Biochemist: What are the two sequences?

Structural biologist: The target is a Vgr-related protein from Caulobacter sp. S45, possibly just one domain of it: MSLSGRGLTEGELRLAREVFGGAIAYSRMRIGGGGFGPFAVTVGSRLFLPRHLRPADFAAASPAMQALFIHELTHVWQFQTRPLWTLASWARAVATGGYGRGLPAYRYRVPFGAFARLNLEQQASVVEHAFLLGQGRRSPAMPAAATLADYAGAPFPVSAVQMGPGGPWG

The starting design is a 66-residue minibinder: MDPDELSLIAALREAARQFGADNPGYFYAANADPDSKDGRTRYYFWALYRILQTYSDEELEDLLFR

The two are predicted to dock like this:
Amino acid sequence: MSLSGRGLTEGELRLAREVFGGAIAYSRMRIGGGGFGPFAVTVGSRLFLPRHLRPADFAAASPAMQALFIHELTHVWQFQTRPLWTLASWARAVATGGYGRGLPAYRYRVPFGAFARLNLEQQASVVEHAFLLGQGRRSPAMPAAATLADYAGAPFPVSAVQMGPGGPWG
Amino acid sequence: MDPDELSLIAALREAARQFGADNPGYFYAANADPDSKDGRTRYYFWALYRILQTYSDEELEDLLFR
């Protein structure tokens, strides 16, 4: 498993900051090659992306690629703020068949209740879908009747979160 | 890492080690169909397994916190 890789482009930083603000230490991030078949894997601040999921600049890529980028950056946030919770959630998703057929680890309903009670993949899916809805876009993975208002309880995108006492989540 | 964090890592390493010993070759089946019941599970479990079995406590701290 290679630990080399590139940092974020200026466009990627702008896109990421629109969603996560200061919640991610972006200078620690690296984007590198895969090694886990055709699937994106995030560990700590590092994305391991196969070539077909690794554009030179996600900010210039399709909305689907940008959604993937936001999904994986949510995992970076999870690792940077709660690394052991993230590992435990990942191990639980593996152990319970969450990555099997139908991808149960990614499924959630609206209303999703407390964001903090969602598993790591549900959290990343919620942020990804809120991002897409904020751009006026949908995906087949969203709950069928979801609207942007359903995502008011998510901590990201920060542009959709009203800042009050206590600020955004972590 | 604090003692509780080290205990969790140790438990996960032992579970992964025992699984690997009980299922030789599981992680090396390169032809697994990603849309099969087990296909995506294998790759995500492989990533987790390699992290826990490959890196020392110090390296995991660097990977996860740096």
């Amino acid at each position: 498993m290679s630990l080399s890789g590139r940092g974020l482009t200026e466009g990627e930083l702008r896109l990421a900051r629109e969603v996560f603000g200061g919640a991610i230490a972006y200078s620690r991030m690296r984007i590198g090659g895969g090694g886990f078949g055709p699937f994106a894997v995030t560990v700590g601040s590092r994305l391991f992306l196969p070539r077909h999921l690794r554009p030179a600049d996600f900010a210039a890529a399709s909305p689907a690629m940008q959604a993937l980028f936001i999904h994986e950056l949510t995992h970076v946030w999870q690792f940077q703020t709660r690394p052991l919770w993230t590992l435990a959630s990942w191990a639980r998703a593996v152990a319970t068949g969450g990555y099997g057929r139908g991808l149960p680890a990614y499924r959630y309903r609206v209303p999703f209740g407390a964001f903090a009670r969602l598993n790591l993949e549900q959290q990343a899916s919620v942020v990804e879908h809120a991002f897409l809805l904020g751009q006026g876009r949908r995906s087949p993975a969203m709950p069928a009747a979801a609207t942007l208002a359903d995502y008011a309880g998510a901590p990201f995108p920060v542009s959709a979160v009203q800042m009050g006492p206590g600020g955004p989540w972590g | 890492m604090d003692p509780d964090e080290l205990s969790l890592i140790a438990a996960l390493r032992e579970a992964a080690r025992q699984f690997g010993a009980d299922n030789p070759g599981y992680f090396y089946a390169a032809n697994a169909d990603p849309d099969s019941k087990d296909g995506r599970t294998r790759y995500y479990f492989w990533a987790l397994y390699r992290i826990l079995q490959t890196y020392s406590d110090e390296e995991l701290e660097d990977l996860l916190f740096r």

Every structure and outcome here is computed, and none is measured.

Biochemist: What does the site look like?

Structural biologist: It is largely hydrophobic. The binder's second helix lies against the target's Phe36–Phe39 loop, strand residues Val41 and Val43, and helical Trp90, Ala91 and Val94. Its first helix reaches target Leu84, and its third reaches Phe79 and Pro83.

Biochemist: What does L48I do?

Structural biologist: It ranks worse than the start. Leu48, in the binder's second helix, rests on target Trp90 and Ala91. With isoleucine there is no reliable pose to inspect, but branching so near the backbone may fit that surface poorly.

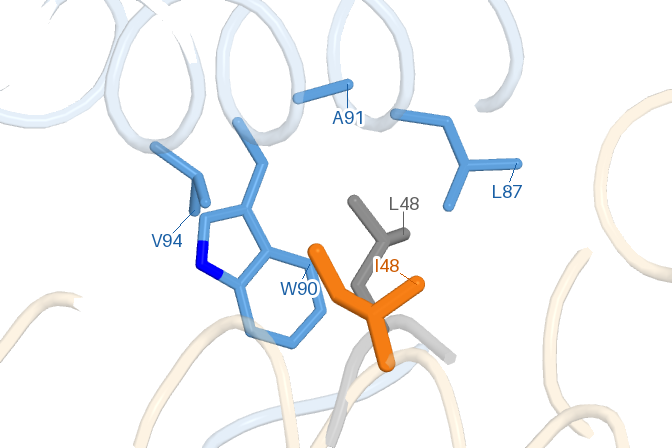
L48I near target Leu87, Trp90, Ala91 and Val94, with the old side chain gray, the new one orange and target residues blue. These views use one predicted model apiece and draw its polar contacts as dashes; only those that persist from model to model count as bonds in the text.

Biochemist: And A30E/Y44L?

Structural biologist: That pair is predicted to bind much more weakly, and its placement is uncertain. Binder Ala30 sits in a loop without steady target contact. Tyr44, in the second helix, touches target Phe39, Val41 and Tyr99, donates a hydrogen bond to the Ala40 backbone, and accepts one from Trp90 through its own backbone. Leucine lacks the ring and hydroxyl, though this step cannot separate the two changes.

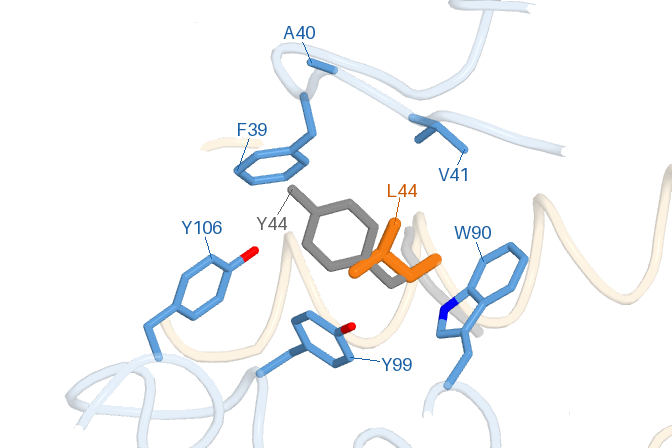
Y44L beside target Phe39, Ala40, Val41, Trp90 and Tyr99.

Biochemist: What about T41G/Y44L?

Structural biologist: It underperforms the start in silico, again without a trustworthy pose. Besides replacing Tyr44, it removes the hydroxyl through which binder Thr41, in the same helix, bonds to the target's Gly100 backbone.

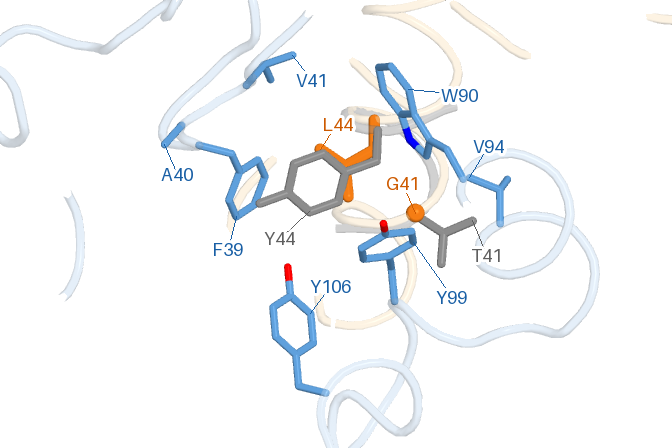
T41G/Y44L with target Phe39, Val41, Trp90, Val94 and Tyr99.

Biochemist: How does G39Y/T41G fare?

Structural biologist: It is expected to enhance affinity greatly and becomes the best design so far. Binder Gly39 had no steady contact, whereas Tyr39 lies against target Pro38 and Phe39, which binder Pro34 now leaves. Gly41 gives up the hydrogen bond and only grazes target Tyr99. Elsewhere, binder Phe19 gains target Val94, and Lys37 gains Arg101. An aromatic ring plausibly suits the proline and phenylalanine, but neither change can take the credit alone.

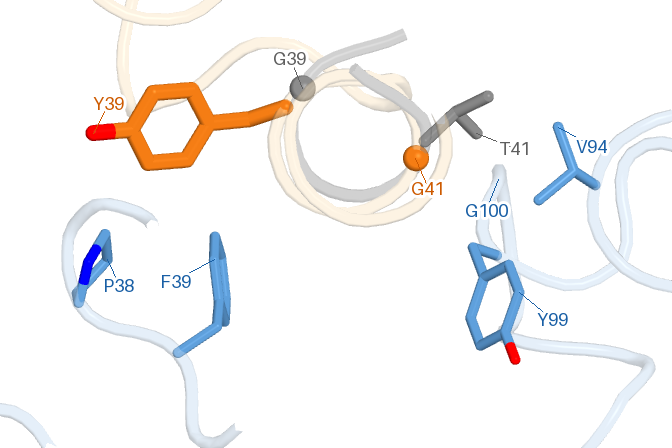
G39Y/T41G among target Pro38, Phe39, Val94, Tyr99 and Gly100.

Biochemist: With those carried forward, what does F19K do?

Structural biologist: It ranks far worse. Phe19, in the binder's first helix, covers target Val94 and Ala95, while lysine finds no lasting partner. Binder Tyr44 also loses its bond to target Trp90. That nonpolar patch probably offers a charge little.

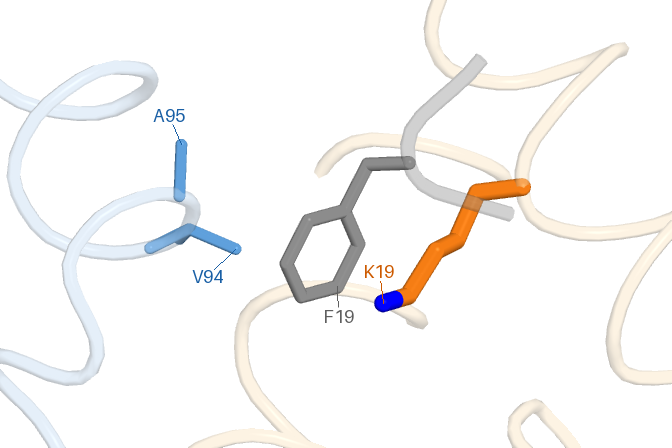
F19K next to target Val94 and Ala95.

Biochemist: And Y44L by itself?

Structural biologist: It is expected to hurt badly. No dependable pose emerges, but this step isolates the change. I infer that leucine cannot replace the tyrosine's combination of broad packing and a hydroxyl reaching the target's Ala40 backbone.

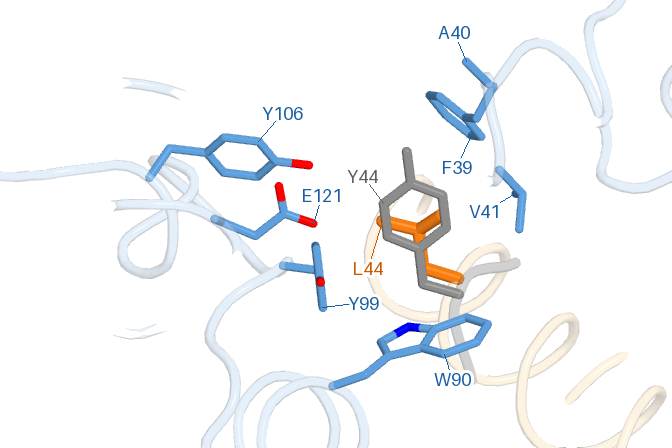
Y44L with target Phe39, Ala40, Val41, Trp90, Tyr99 and Tyr106.

Biochemist: What happens with L8V/Y43R?

Structural biologist: Predicted binding is much weaker, and the model cannot place the binder with confidence. Binder Leu8, in the first helix, had touched target Leu84, and Tyr43, in the second, had spanned the target loop from Phe36 to Phe39. Valine is shorter and arginine brings charge to a nonpolar loop, so either could be responsible.

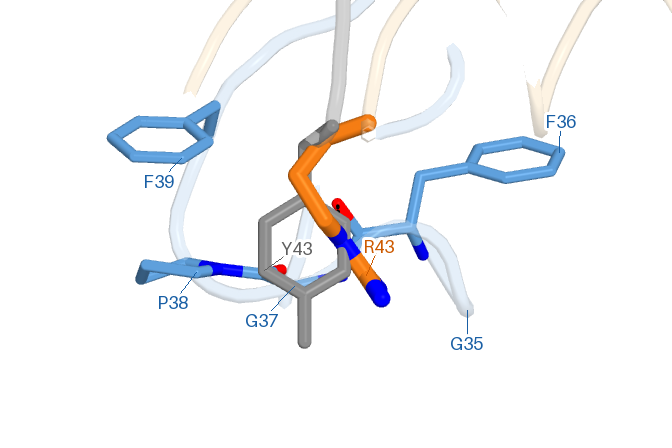
Y43R at the target loop from Gly35 to Phe39.

Biochemist: What about E5H?

Structural biologist: It ranks far worse. Glu5, early in the binder's first helix, leans on target Leu84, and histidine has no steady contact. The interface shifts too: binder Ile9 leaves Leu84, Phe45 leaves target Val94, and Tyr44 loses its Trp90 bond, despite new contacts from binder Arg40 and Ile51. The local loss hardly explains so broad an effect.

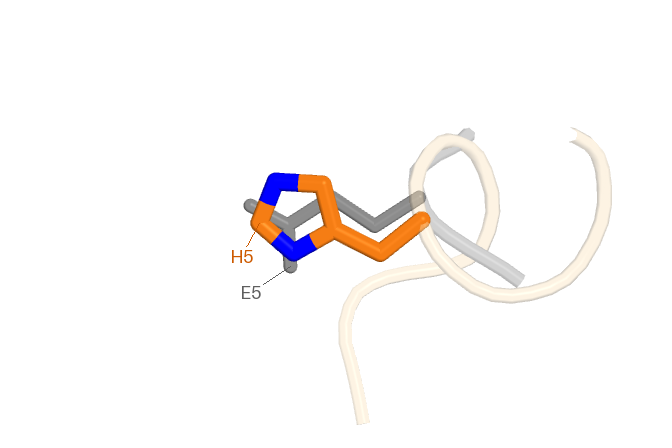
E5H, with the old binder laid onto the new pose and no target residue close enough to draw.

Biochemist: Does F19H help or hurt?

Structural biologist: It is expected to hurt, though less than lysine. Histidine keeps a ring but only brushes target Val94 and Ala95. Both results suggest this spot prefers a large nonpolar side chain.

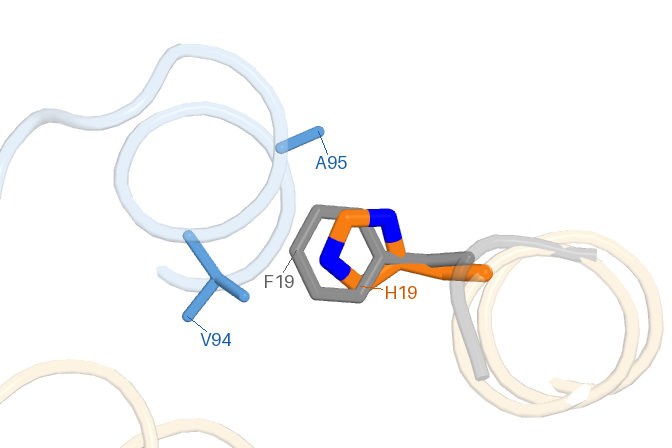
F19H beside target Val94 and Ala95.

Biochemist: And R40K?

Structural biologist: It is predicted to bind more weakly. Arg40, in the binder's second helix, lies along target Phe39, Tyr99 and Leu103. Lysine keeps the aromatic partners and adds a hydrogen bond to Tyr106, but loses Leu103, and binder Tyr44 loses its Trp90 bond. Arginine's flat end may pack better here.

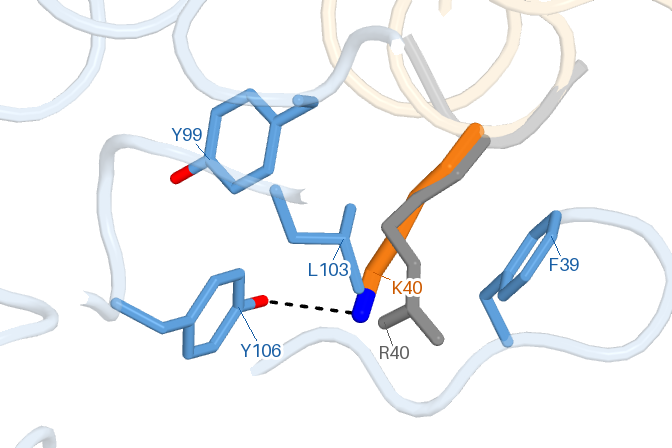
R40K among target Phe39, Tyr99, Leu103 and Tyr106.

Biochemist: What does A47S do?

Structural biologist: It should sharply reduce affinity, according to the prediction. Ala47, in the binder's second helix, nestles among target Phe36, Val41 and Trp90, and serine retains only Phe36. Binder Glu5 and Ile9 also leave target Leu84, and Tyr44's Trp90 bond goes. A hydroxyl is probably costly in this greasy pocket.

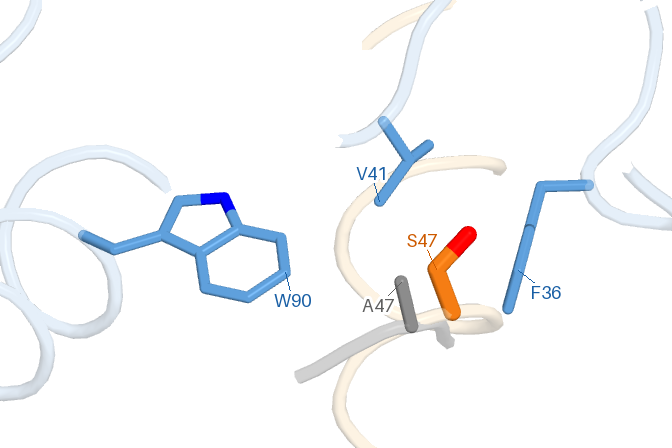
A47S with target Phe36, Val41 and Trp90.

Biochemist: How about R66N?

Structural biologist: It ranks better and is carried forward. Either residue at the binder's C-terminus bonds to target Arg28 through its backbone, and binder Ile51 now touches target Met1. Removing a positive charge near Arg28 may ease repulsion, though the contacts don't establish that.

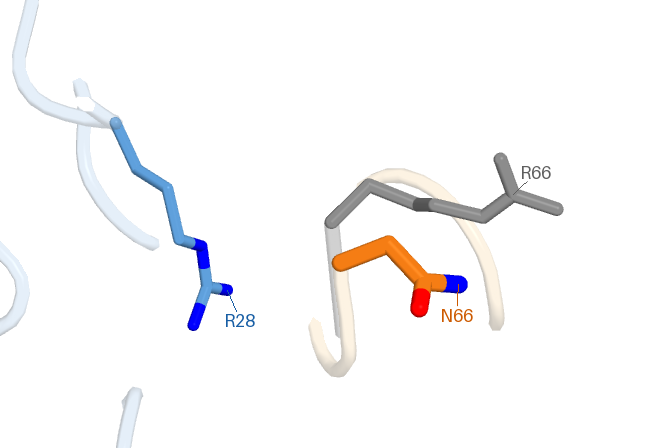
R66N next to target Arg28.

Biochemist: And K37P/Y43W on top of that?

Structural biologist: This outperforms the best design so far in silico and replaces it. Binder Pro37 touches target Arg101, as lysine did. Trp43 keeps target Phe36, Gly37 and Phe39 but not Pro38, and binder Ile51 leaves Met1. Proline may stiffen the binder's loop and removes a like charge near Arg101, while tryptophan offers a broader face. Their contributions can't be separated.

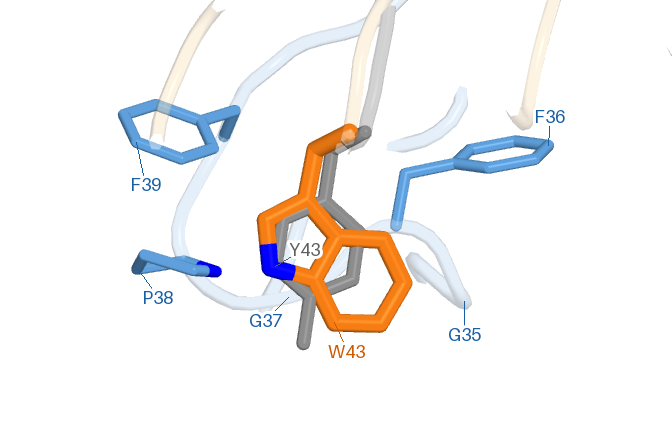
Y43W against the target loop from Gly35 to Phe39.

Biochemist: What about Y55A?

Structural biologist: It is expected to reduce affinity. Tyr55, in the loop after the binder's second helix, rests on target Met1. Alanine appears too short to hold that contact.

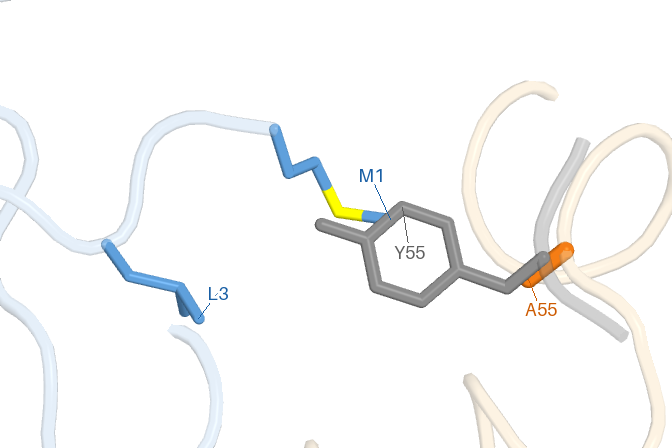
Y55A near target Met1 and Leu3.

Biochemist: How does P37Q/W43L compare?

Structural biologist: It underperforms heavily in silico. Binder Gln37 still meets target Arg101, but Leu43 keeps only Phe39, losing Phe36 and Gly37. Binder Leu12 also leaves target Ala88, and Phe19 leaves Val94 and Ala95. Reduced coverage of the loop is a plausible cause, but so is losing the proline.

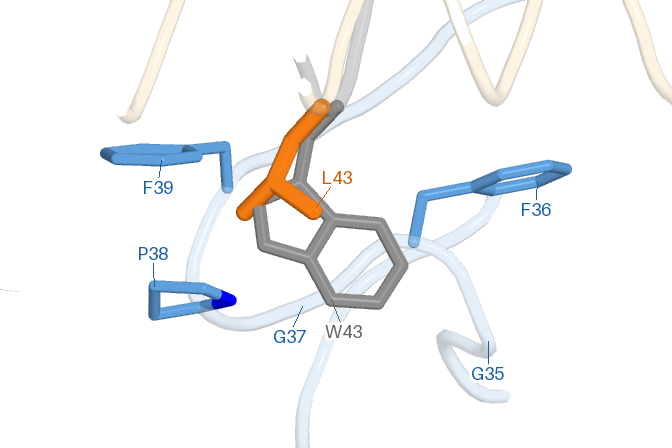
W43L at target Gly35, Phe36, Gly37, Pro38 and Phe39.

Biochemist: And P37A/Y44W?

Structural biologist: It ranks far worse. Binder Ala37 keeps target Arg101. Trp44 touches target Val41, Trp90 and Tyr99, but loses Phe39 and both of the tyrosine's hydrogen bonds. A bigger ring may be no substitute for the hydroxyl, although the proline's removal confounds the comparison.

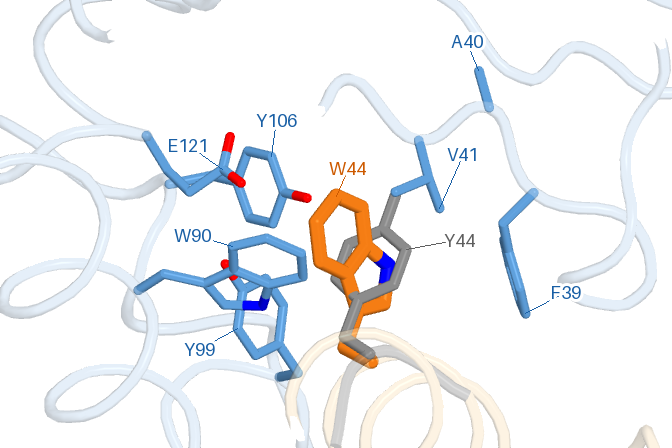
Y44W with target Phe39, Ala40, Val41, Trp90 and Tyr99.

Biochemist: What does L12R/L48F do?

Structural biologist: It is predicted to bind far more weakly, with no credible pose. Leu12, in the binder's first helix, had rested on target Leu87 and Ala88, and Leu48 on Trp90 and Ala91. Charge at the former or bulk at the latter could disrupt the fit against this target helix.

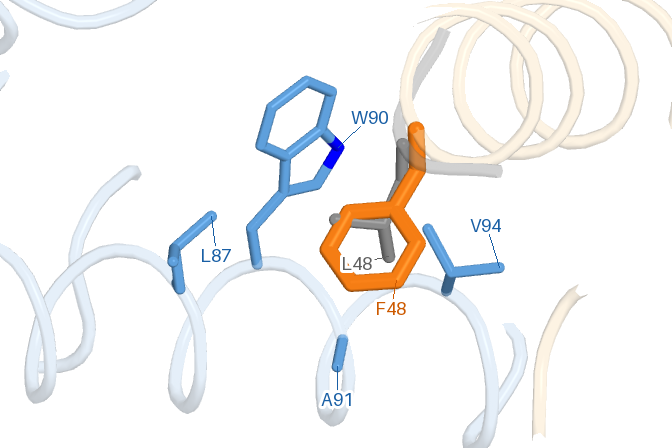
L48F near target Leu87, Trp90, Ala91 and Val94.

Biochemist: Which design is best overall?

Structural biologist: The one with K37P/G39Y/T41G/Y43W/R66N, which ranks far better than the start and has a confidently predicted interface: MDPDELSLIAALREAARQFGADNPGYFYAANADPDSPDYRGRWYFWALYRILQTYSDEELEDLLFN

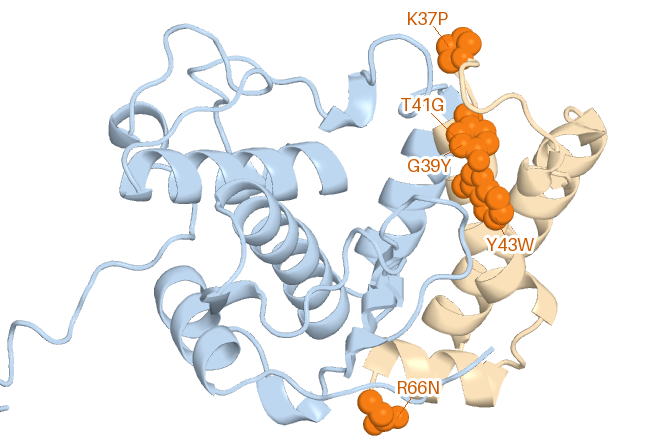
The whole final complex, with the target pale blue, the binder pale orange and side chains that differ from the start as orange spheres.

Biochemist: So what does this target want from a binder?

Structural biologist: The predictions favor a mostly nonpolar face centered on the binder's second helix. That means tyrosine at 44 to pack and bond to the target's Ala40 backbone, alanine at 47 and leucine at 48 against target Trp90, and arginine at 40 along target Phe39 and Tyr99. Around this core, they favor binder Phe19 on target Val94 and Ala95, Tyr55 on target Met1, Glu5 by target Leu84, and neutral Asn66 near target Arg28.

Aromatics at binder positions 39 and 43 suit the modelled target loop, but their support comes only from pairs, with Gly41 and Pro37 respectively. The predictions argue against polar side chains at 19 or 47, histidine at 5, lysine at 40, a short side chain at 55, and even hydrophobic swaps such as Y44L and L48I.